# Varying a minibinder against a DUF721 domain-containing protein

The target is a DUF721 domain-containing protein from Bacteroidales.

Target sequence: MVRKSNTLSLGEAIKEFLDQYKHKDKINEAVIISSWSAVMGPNITKLTNDVYFKNGKLIVQLKSPTLRQELLMQRSKITEALNKHLGSNRIKGIVLR

Starting binder: HKLVTREEGKEMVLSILNELAEEDSGLYDAEEKERLVRRYYRRMRDMLRSLPFEDELREEYLREVREAKEELLRYIKEAAQ

Here is the predicted structure of the unmutated complex.
Amino acid sequence: MVRKSNTLSLGEAIKEFLDQYKHKDKINEAVIISSWSAVMGPNITKLTNDVYFKNGKLIVQLKSPTLRQELLMQRSKITEALNKHLGSNRIKGIVLR
Amino acid sequence: HKLVTREEGKEMVLSILNELAEEDSGLYDAEEKERLVRRYYRRMRDMLRSLPFEDELREEYLREVREAKEELLRYIKEAAQ
């Protein structure tokens, strides 16, 4: 936490701001990742190995090839539901693995 | 008339940066974040140009703000990869 801003140069204060900005960005990425479980519900979440966000796409590793095949047919509807939950169009698509 | 001091100028720049952080919803995509960063950069630049700063202090602060903008834009672009 920046507590002594009147002792820092502008350059030093900007560096602290940038570090905090990047940290906040990581927290917000976690919100995007958590939208999977919030939207898809506990049964699908239980069958999910991992979720991460790269290049505007939510990448989801599923335990069940049958579930993966079913969700592939619904990708655009799932993407739309995730973005509706988030209140933005932050997710450009999902990748089911 | 009275020149803006080093500390007053620093506080004005940091105030604008705080507004940037408050406006960034965290759910903006990279393009939206880049537009936001550029808009706030222009506000800081215009403020530094319009207020009565000593010339060398103004140039120092303009350089710091420009470099901050460039680092933020690089970060946003890389994070979107």

All structures and binding effects here are model predictions, and experiments might show otherwise.

## Helix 1 and the adjoining loop

The first variant combined Leu17Met and Gly26Ala. Leu17 had rested against the target's Phe17, and the Gly26 backbone had hydrogen-bonded to the target's Arg90. Once both mutations were made, the binder was predicted to grip more loosely than the baseline, the best design so far. Both contacts survived, and the new side chains also reached the target's Ile14 and Asn28, respectively, so the contacts did not explain the loss.

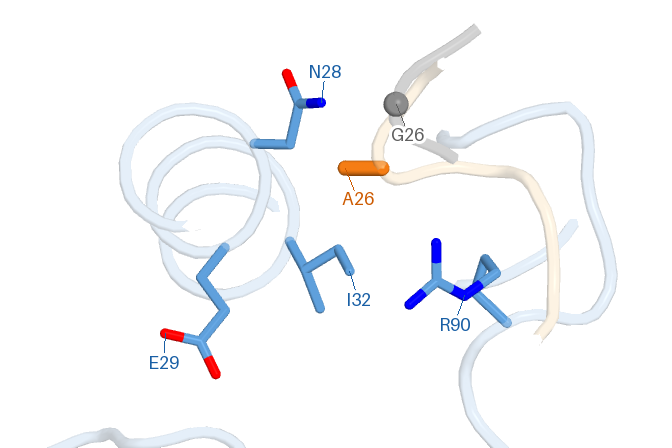
Gly26Ala, with the old residue gray, the new one orange and the target's Asn28, Glu29, Ile32 and Arg90 blue. These views use one predicted model apiece and draw its polar contacts as dashes; the text follows the consensus of the predictions, so the two can differ.

Leu17Phe and Leu20Val replaced two leucines that lay against the target's Phe17. Predicted binding was on par with the baseline's, which stayed in place. The new ring touched the target's Ile14 and Phe17, while the shorter Val20 lost steady contact, so a gain may have offset a loss.

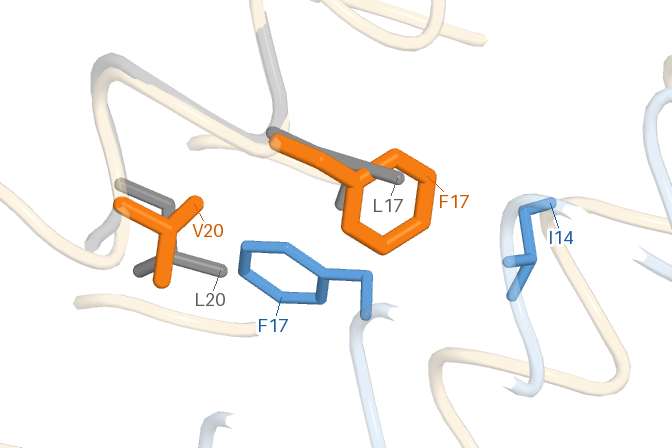
Leu17Phe and Leu20Val by the target's Ile14 and Phe17, with the old binder overlaid on the new pose.

Lys10Thr came with Glu64Lys. Both original residues touched the target's Leu10, and Lys10 also hydrogen-bonded to the target backbone at Ser5 and Leu8. The binder appeared in the model to bind just as tightly, and neither mutation was kept. Thr10 lost the hydrogen bonds, but both replacements still met Leu10, and Lys64 added the target's Gly11. Those bonds may have been dispensable, or compensated for.

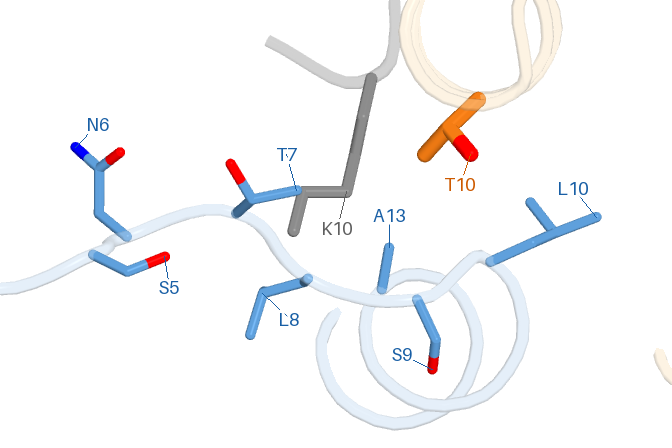
Lys10Thr beside the target's stretch from Ser5 to Leu10, and Ala13.

Tyr28Val altered a loop residue whose backbone hydrogen-bonded to the target's Arg90. With this mutation, the binder was predicted to grip better, and it became the baseline. Valine nestled against the target's Phe53, Gly56 and Arg90. A compact, branched hydrophobic group probably fitted where the long aromatic one had not.

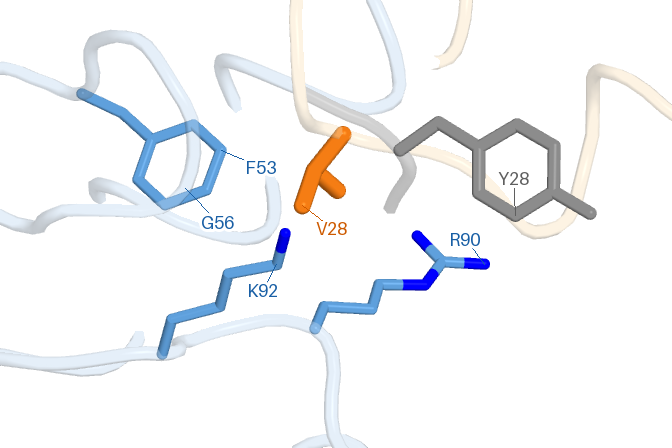
Tyr28Val among the target's Phe53, Gly56, Arg90 and Lys92, with the old binder overlaid on the new pose.

## Helix 3 and its partners on helix 1

Leu17Val was paired with Ala80Trp. Leu17 adjoined the target's Phe17, while Ala80 only grazed the target's Lys54 and Asn55. The binder ended up with far worse predicted binding. It could not be placed reliably, leaving it unclear whether shortening one side chain or enlarging the other was responsible.

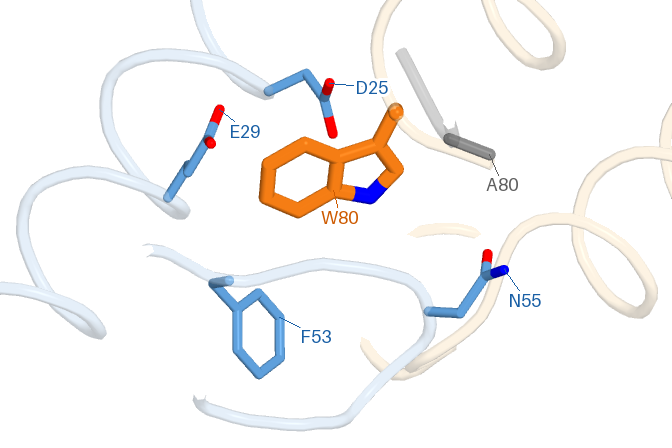
Ala80Trp near the target's Asp25, Glu29, Phe53 and Asn55, with the variant overlaid on the earlier pose.

Next came Ala68Leu and Gln81Trp. Ala68 had touched the target's Ile14, and the Gln81 backbone had hydrogen-bonded to the target's Lys54. Once these were made, the modelled grip was looser than the baseline's. Leu68 gained no partner, and Trp81 lost the hydrogen bond, merely brushing the target's Lys54 and Asn55. The added bulk seemed to bring nothing in return.

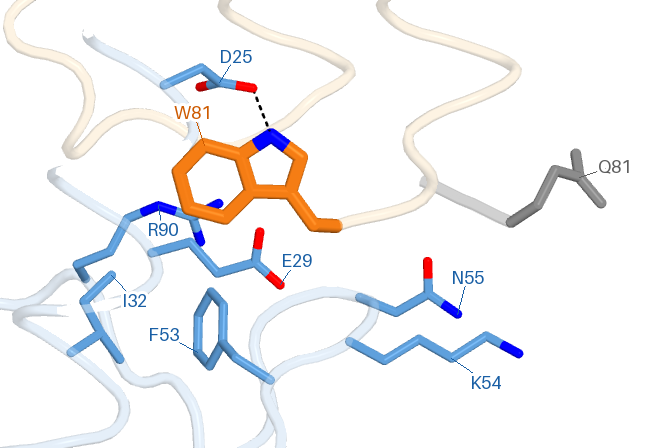
Gln81Trp near the target's Phe53, Lys54 and Asn55, with the old binder overlaid on the new pose.

Ala68Leu, beside the target's Ile14, was then combined with Tyr75Asp. Tyr75 had lain across the target's Tyr21, Lys22 and Asp25, hydrogen-bonding to the last. Predicted binding was far worse than the baseline's. Leu68 now reached the target's Phe17 and Leu18 too, but Asp75 made only a salt bridge to Lys22, and the binder's Asp24 sat near the like-charged Asp25. Since both variants carried Leu68, the steeper decline suggested that the tyrosine mattered.

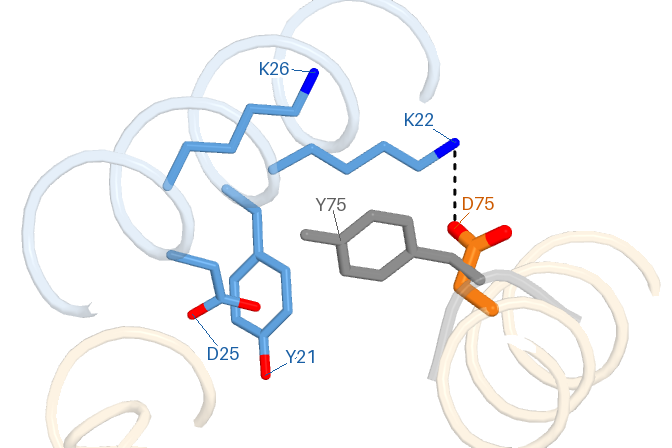
Tyr75Asp beside the target's Tyr21, Lys22, Asp25 and Lys26.

Leu20Met changed a residue that, in this baseline, only skimmed the target's Phe17. The binder appeared in the model to bind just as tightly, and leucine was retained. Methionine made fuller contact with the ring, but this position probably contributed little.

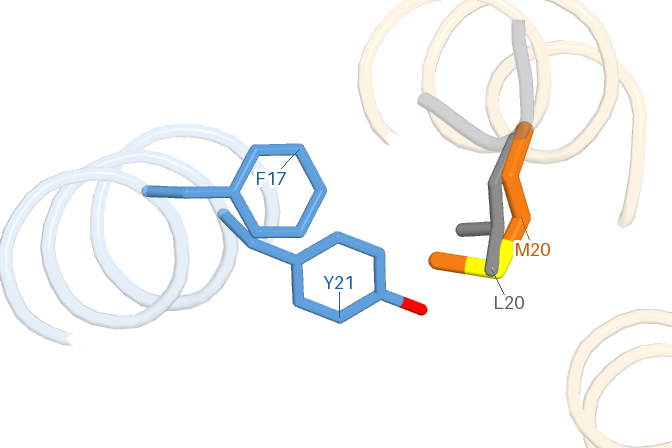
Leu20Met near the target's Phe17 and Tyr21.

Leu14Phe and Tyr61Lys replaced two residues flanking the target's Leu10; Leu14 also touched the target's Ala13. With these mutations, the predicted grip was far worse. Phe14 met the target's Met1 and Ala13 but left Leu10, which Lys61 still touched, and the binder's Ala30 lost a backbone hydrogen bond to the target's Asn55. Poorer hydrophobic cover for Leu10 was a plausible cause, though neither mutation was isolated.

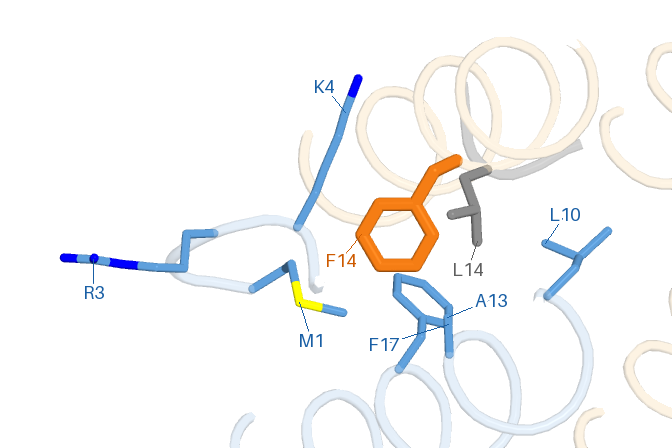
Leu14Phe among the target's Met1, Arg3, Lys4, Leu10, Ala13 and Phe17.

## Helix 2, the loop and the Phe17 patch

Lys33Arg changed the helix 2 residue that formed a salt bridge with the target's Asp25. The binder ended up with far worse predicted binding. Arg33 made no steady contact, the binder shifted, and its Leu14 came away from the target's Leu10. Because the charge was preserved, lysine's slimmer shape probably mattered too.

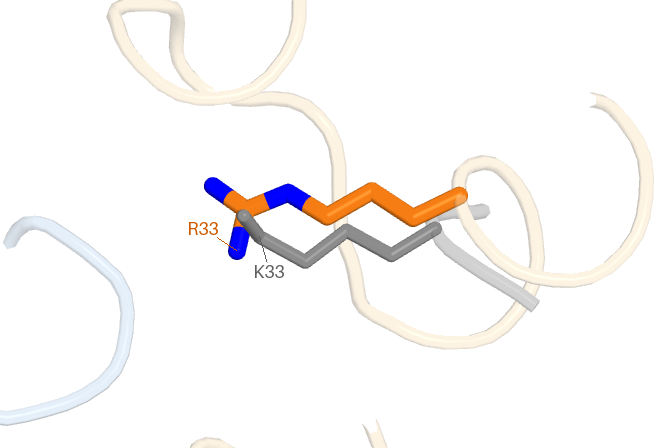
Lys33Arg, with the old binder overlaid on the new pose and no target residue near enough to draw.

Leu17Tyr and Val28Trp placed aromatic rings where leucine had met the target's Phe17 and valine the target's Phe53, Gly56 and Arg90. Once both were made, the predicted grip was looser than the baseline's. Tyr17 added the target's Ile14, and the binder's Asp29 formed a salt bridge with the target's Lys92. Trp28, however, made only a backbone hydrogen bond to Arg90, as the original tyrosine had, again suggesting a site too confined for large rings.

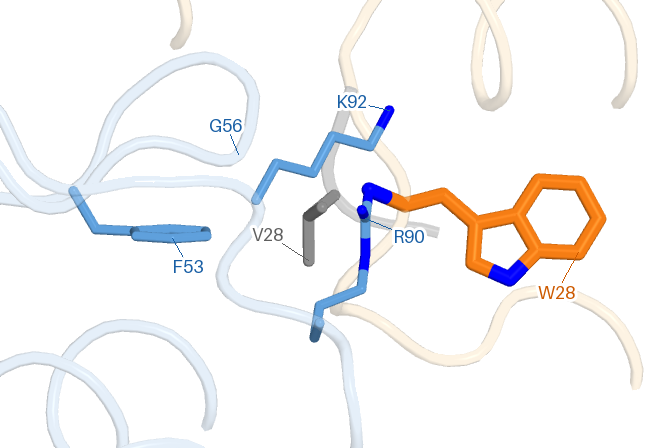
Val28Trp by the target's Phe53, Gly56, Arg90 and Lys92.

Ala21Met came with Asp24Ser. Ala21 had touched the target's Phe17, while Asp24 leaned on and hydrogen-bonded to the target's Tyr21. Predicted binding was better than the baseline's, and both mutations were carried forward. Met21 stretched across the target's Phe17, Gln20, Tyr21 and Lys24, whereas Ser24 hardly reached Tyr21. Methionine may have filled vacant space, and removing an acid near the target's Asp25 may also have helped.

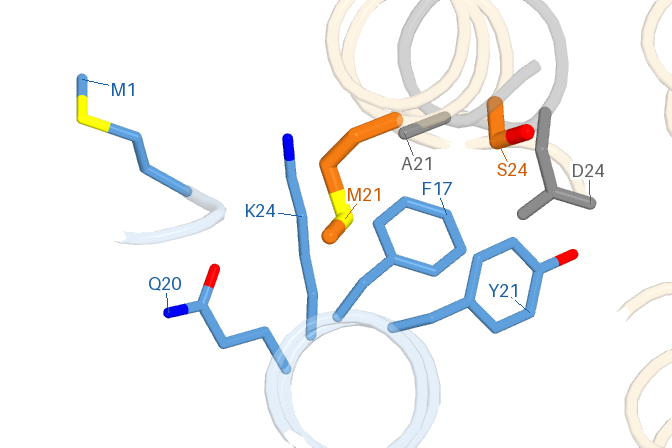
Ala21Met and Asp24Ser with the target's Met1, Phe17, Gln20, Tyr21 and Lys24.

Asn18Tyr and Gly26Glu altered a residue with no steady contact and one that brushed the target's Asn28 and Arg90. The binder appeared in the model to bind just as tightly, so the baseline stood. Tyr18 met the target's Phe17 and hydrogen-bonded to its Gln20, while Glu26 only grazed Arg90. The binder's Leu20 lost Phe17, perhaps offsetting the gains.

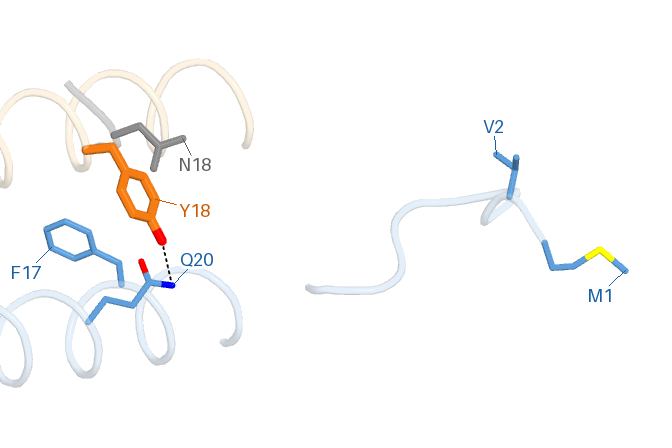
Asn18Tyr near the target's Met1, Val2, Phe17 and Gln20.

## Around the target's Leu10, Lys92 and Asp25

Val13Arg and Glu64Leu changed two neighbours of the target's Leu10. With these mutations, the predicted grip was far worse. No trustworthy pose emerged. Forcing a long, charged arginine into a hydrophobic contact could have been costly, but Leu64 could not be ruled out.

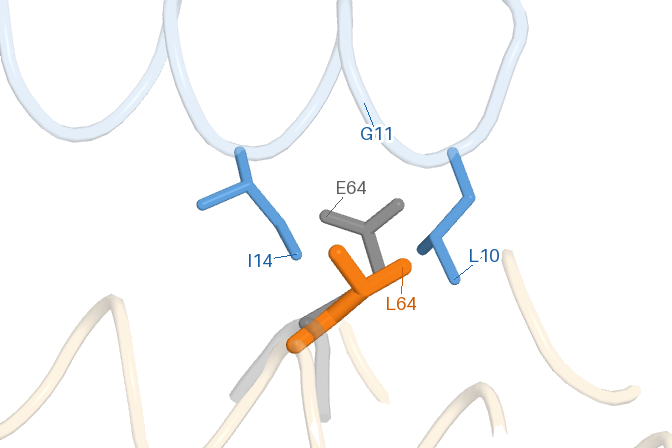
Glu64Leu near the target's Leu10, Gly11 and Ile14.

Gly26Ser was paired with Tyr61Phe. Gly26 lay loosely by the target's Asn28 and Arg90, and Tyr61 against the target's Leu10. The binder ended up with about the same predicted binding, and neither was adopted. Ser26 made no steady contact, while Phe61 still covered Leu10, suggesting that the tyrosine hydroxyl was unnecessary.

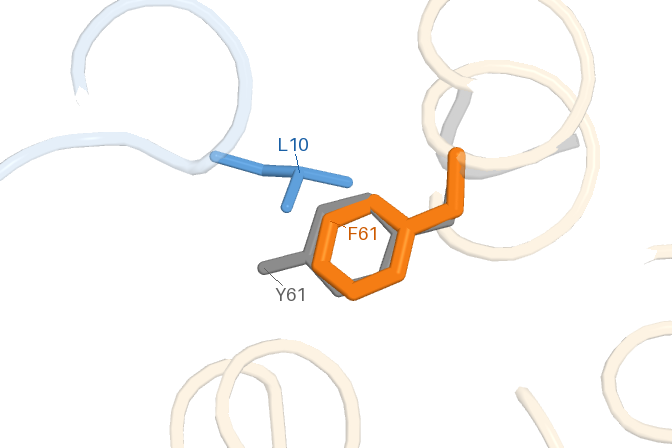
Tyr61Phe beside the target's Leu10.

Ser25Gln and Asp29Glu lengthened loop residues that had only skimmed the target's Lys24 and Asn55, respectively. Once both were made, the binder was predicted to grip more tightly, and it became the baseline. Gln25 remained peripheral, but Glu29 settled against the target's Lys92. The binder's Val28 also reached Lys92 and formed a backbone-to-backbone hydrogen bond with the target's Gly56, while the binder's Ala80 met Asn55. The pair probably seated the loop more snugly.

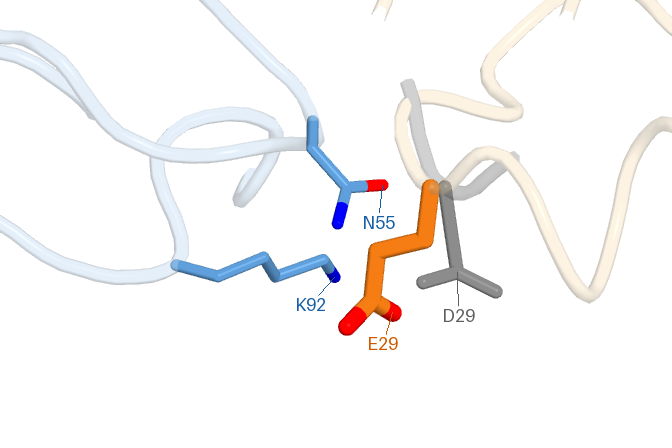
Asp29Glu near the target's Asn55 and Lys92.

Val13Thr came with Glu71Ser. Val13 touched the target's Leu10, and Glu71 lay against the target's Leu18 while forming a salt bridge with its Lys22. Predicted binding was on par with the baseline's, and neither was kept. Threonine, shaped like valine, preserved its contact. Ser71 lost the bridge, which may have been worth little, although the binder's Ala68 gained contact with the target's Ile14.

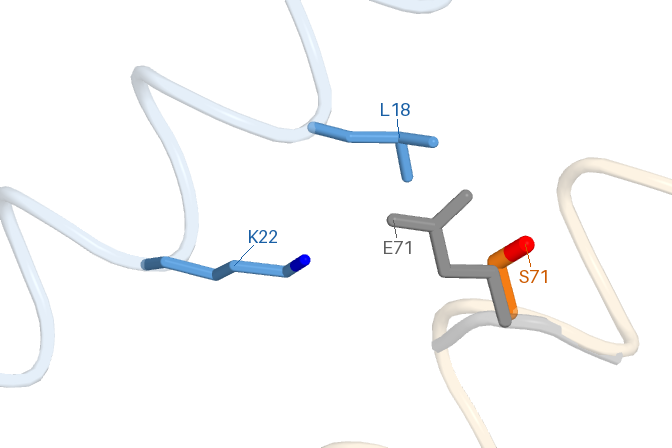
Glu71Ser near the target's Leu18 and Lys22.

Lys33Glu and Glu64Arg reversed two charges. Lys33 had paired with the target's Asp25, and Glu64 had brushed the target's Leu10, Gly11 and Ile14. The binder appeared in the model to bind far less tightly, and no dependable pose was found. Repulsion between Glu33 and Asp25 was a likely contributor, though Arg64 was never tested alone.

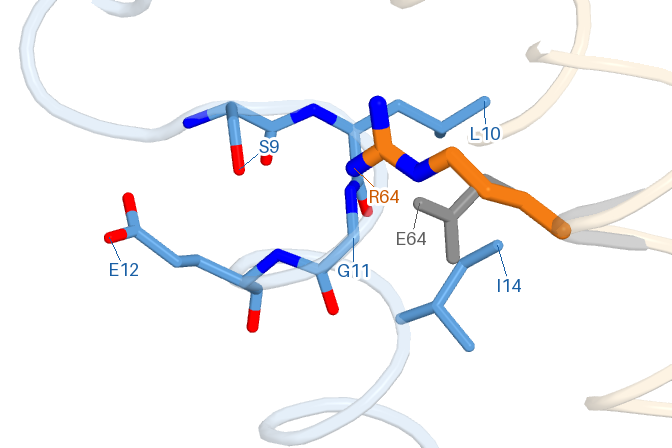
Glu64Arg near the target's Ser9 to Glu12 and Ile14, with the variant overlaid on the earlier pose.

## What the target wants from a binder

The best design carried Ala21Met, Asp24Ser, Ser25Gln, Tyr28Val and Asp29Glu. Its modelled interface was confident, and it was predicted to bind far better than the starting binder.

Final binder: HKLVTREEGKEMVLSILNELMEESQGLVEAEEKERLVRRYYRRMRDMLRSLPFEDELREEYLREVREAKEELLRYIKEAAQ

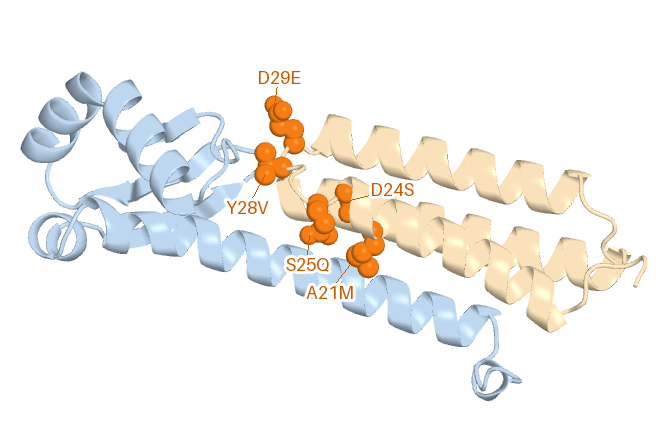
The final complex, with the target pale blue, the binder pale orange and the side chains that differ from the start as orange spheres.

The predictions favored hydrophobic cover along the target's helix. The binder's Val13, Leu14 and an aromatic ring at 61 surrounded the target's Leu10, while its Leu17 and a long Met21 covered the target's Phe17. Farther along, the binder's Leu72 and Tyr75 met the target's Tyr21, and Tyr75 and Lys33 engaged the target's Asp25. In the loop, the predictions favored compact Val28 against the target's Phe53 and Gly56, with Glu29 reaching its Lys92.

Binder positions 10, 20 and 71 appeared more tolerant. The clearest things to avoid were large rings at 28 and replacing Lys33, even with arginine. Charged replacements at 13, 61 and 75 also accompanied large predicted losses, though always alongside a second mutation.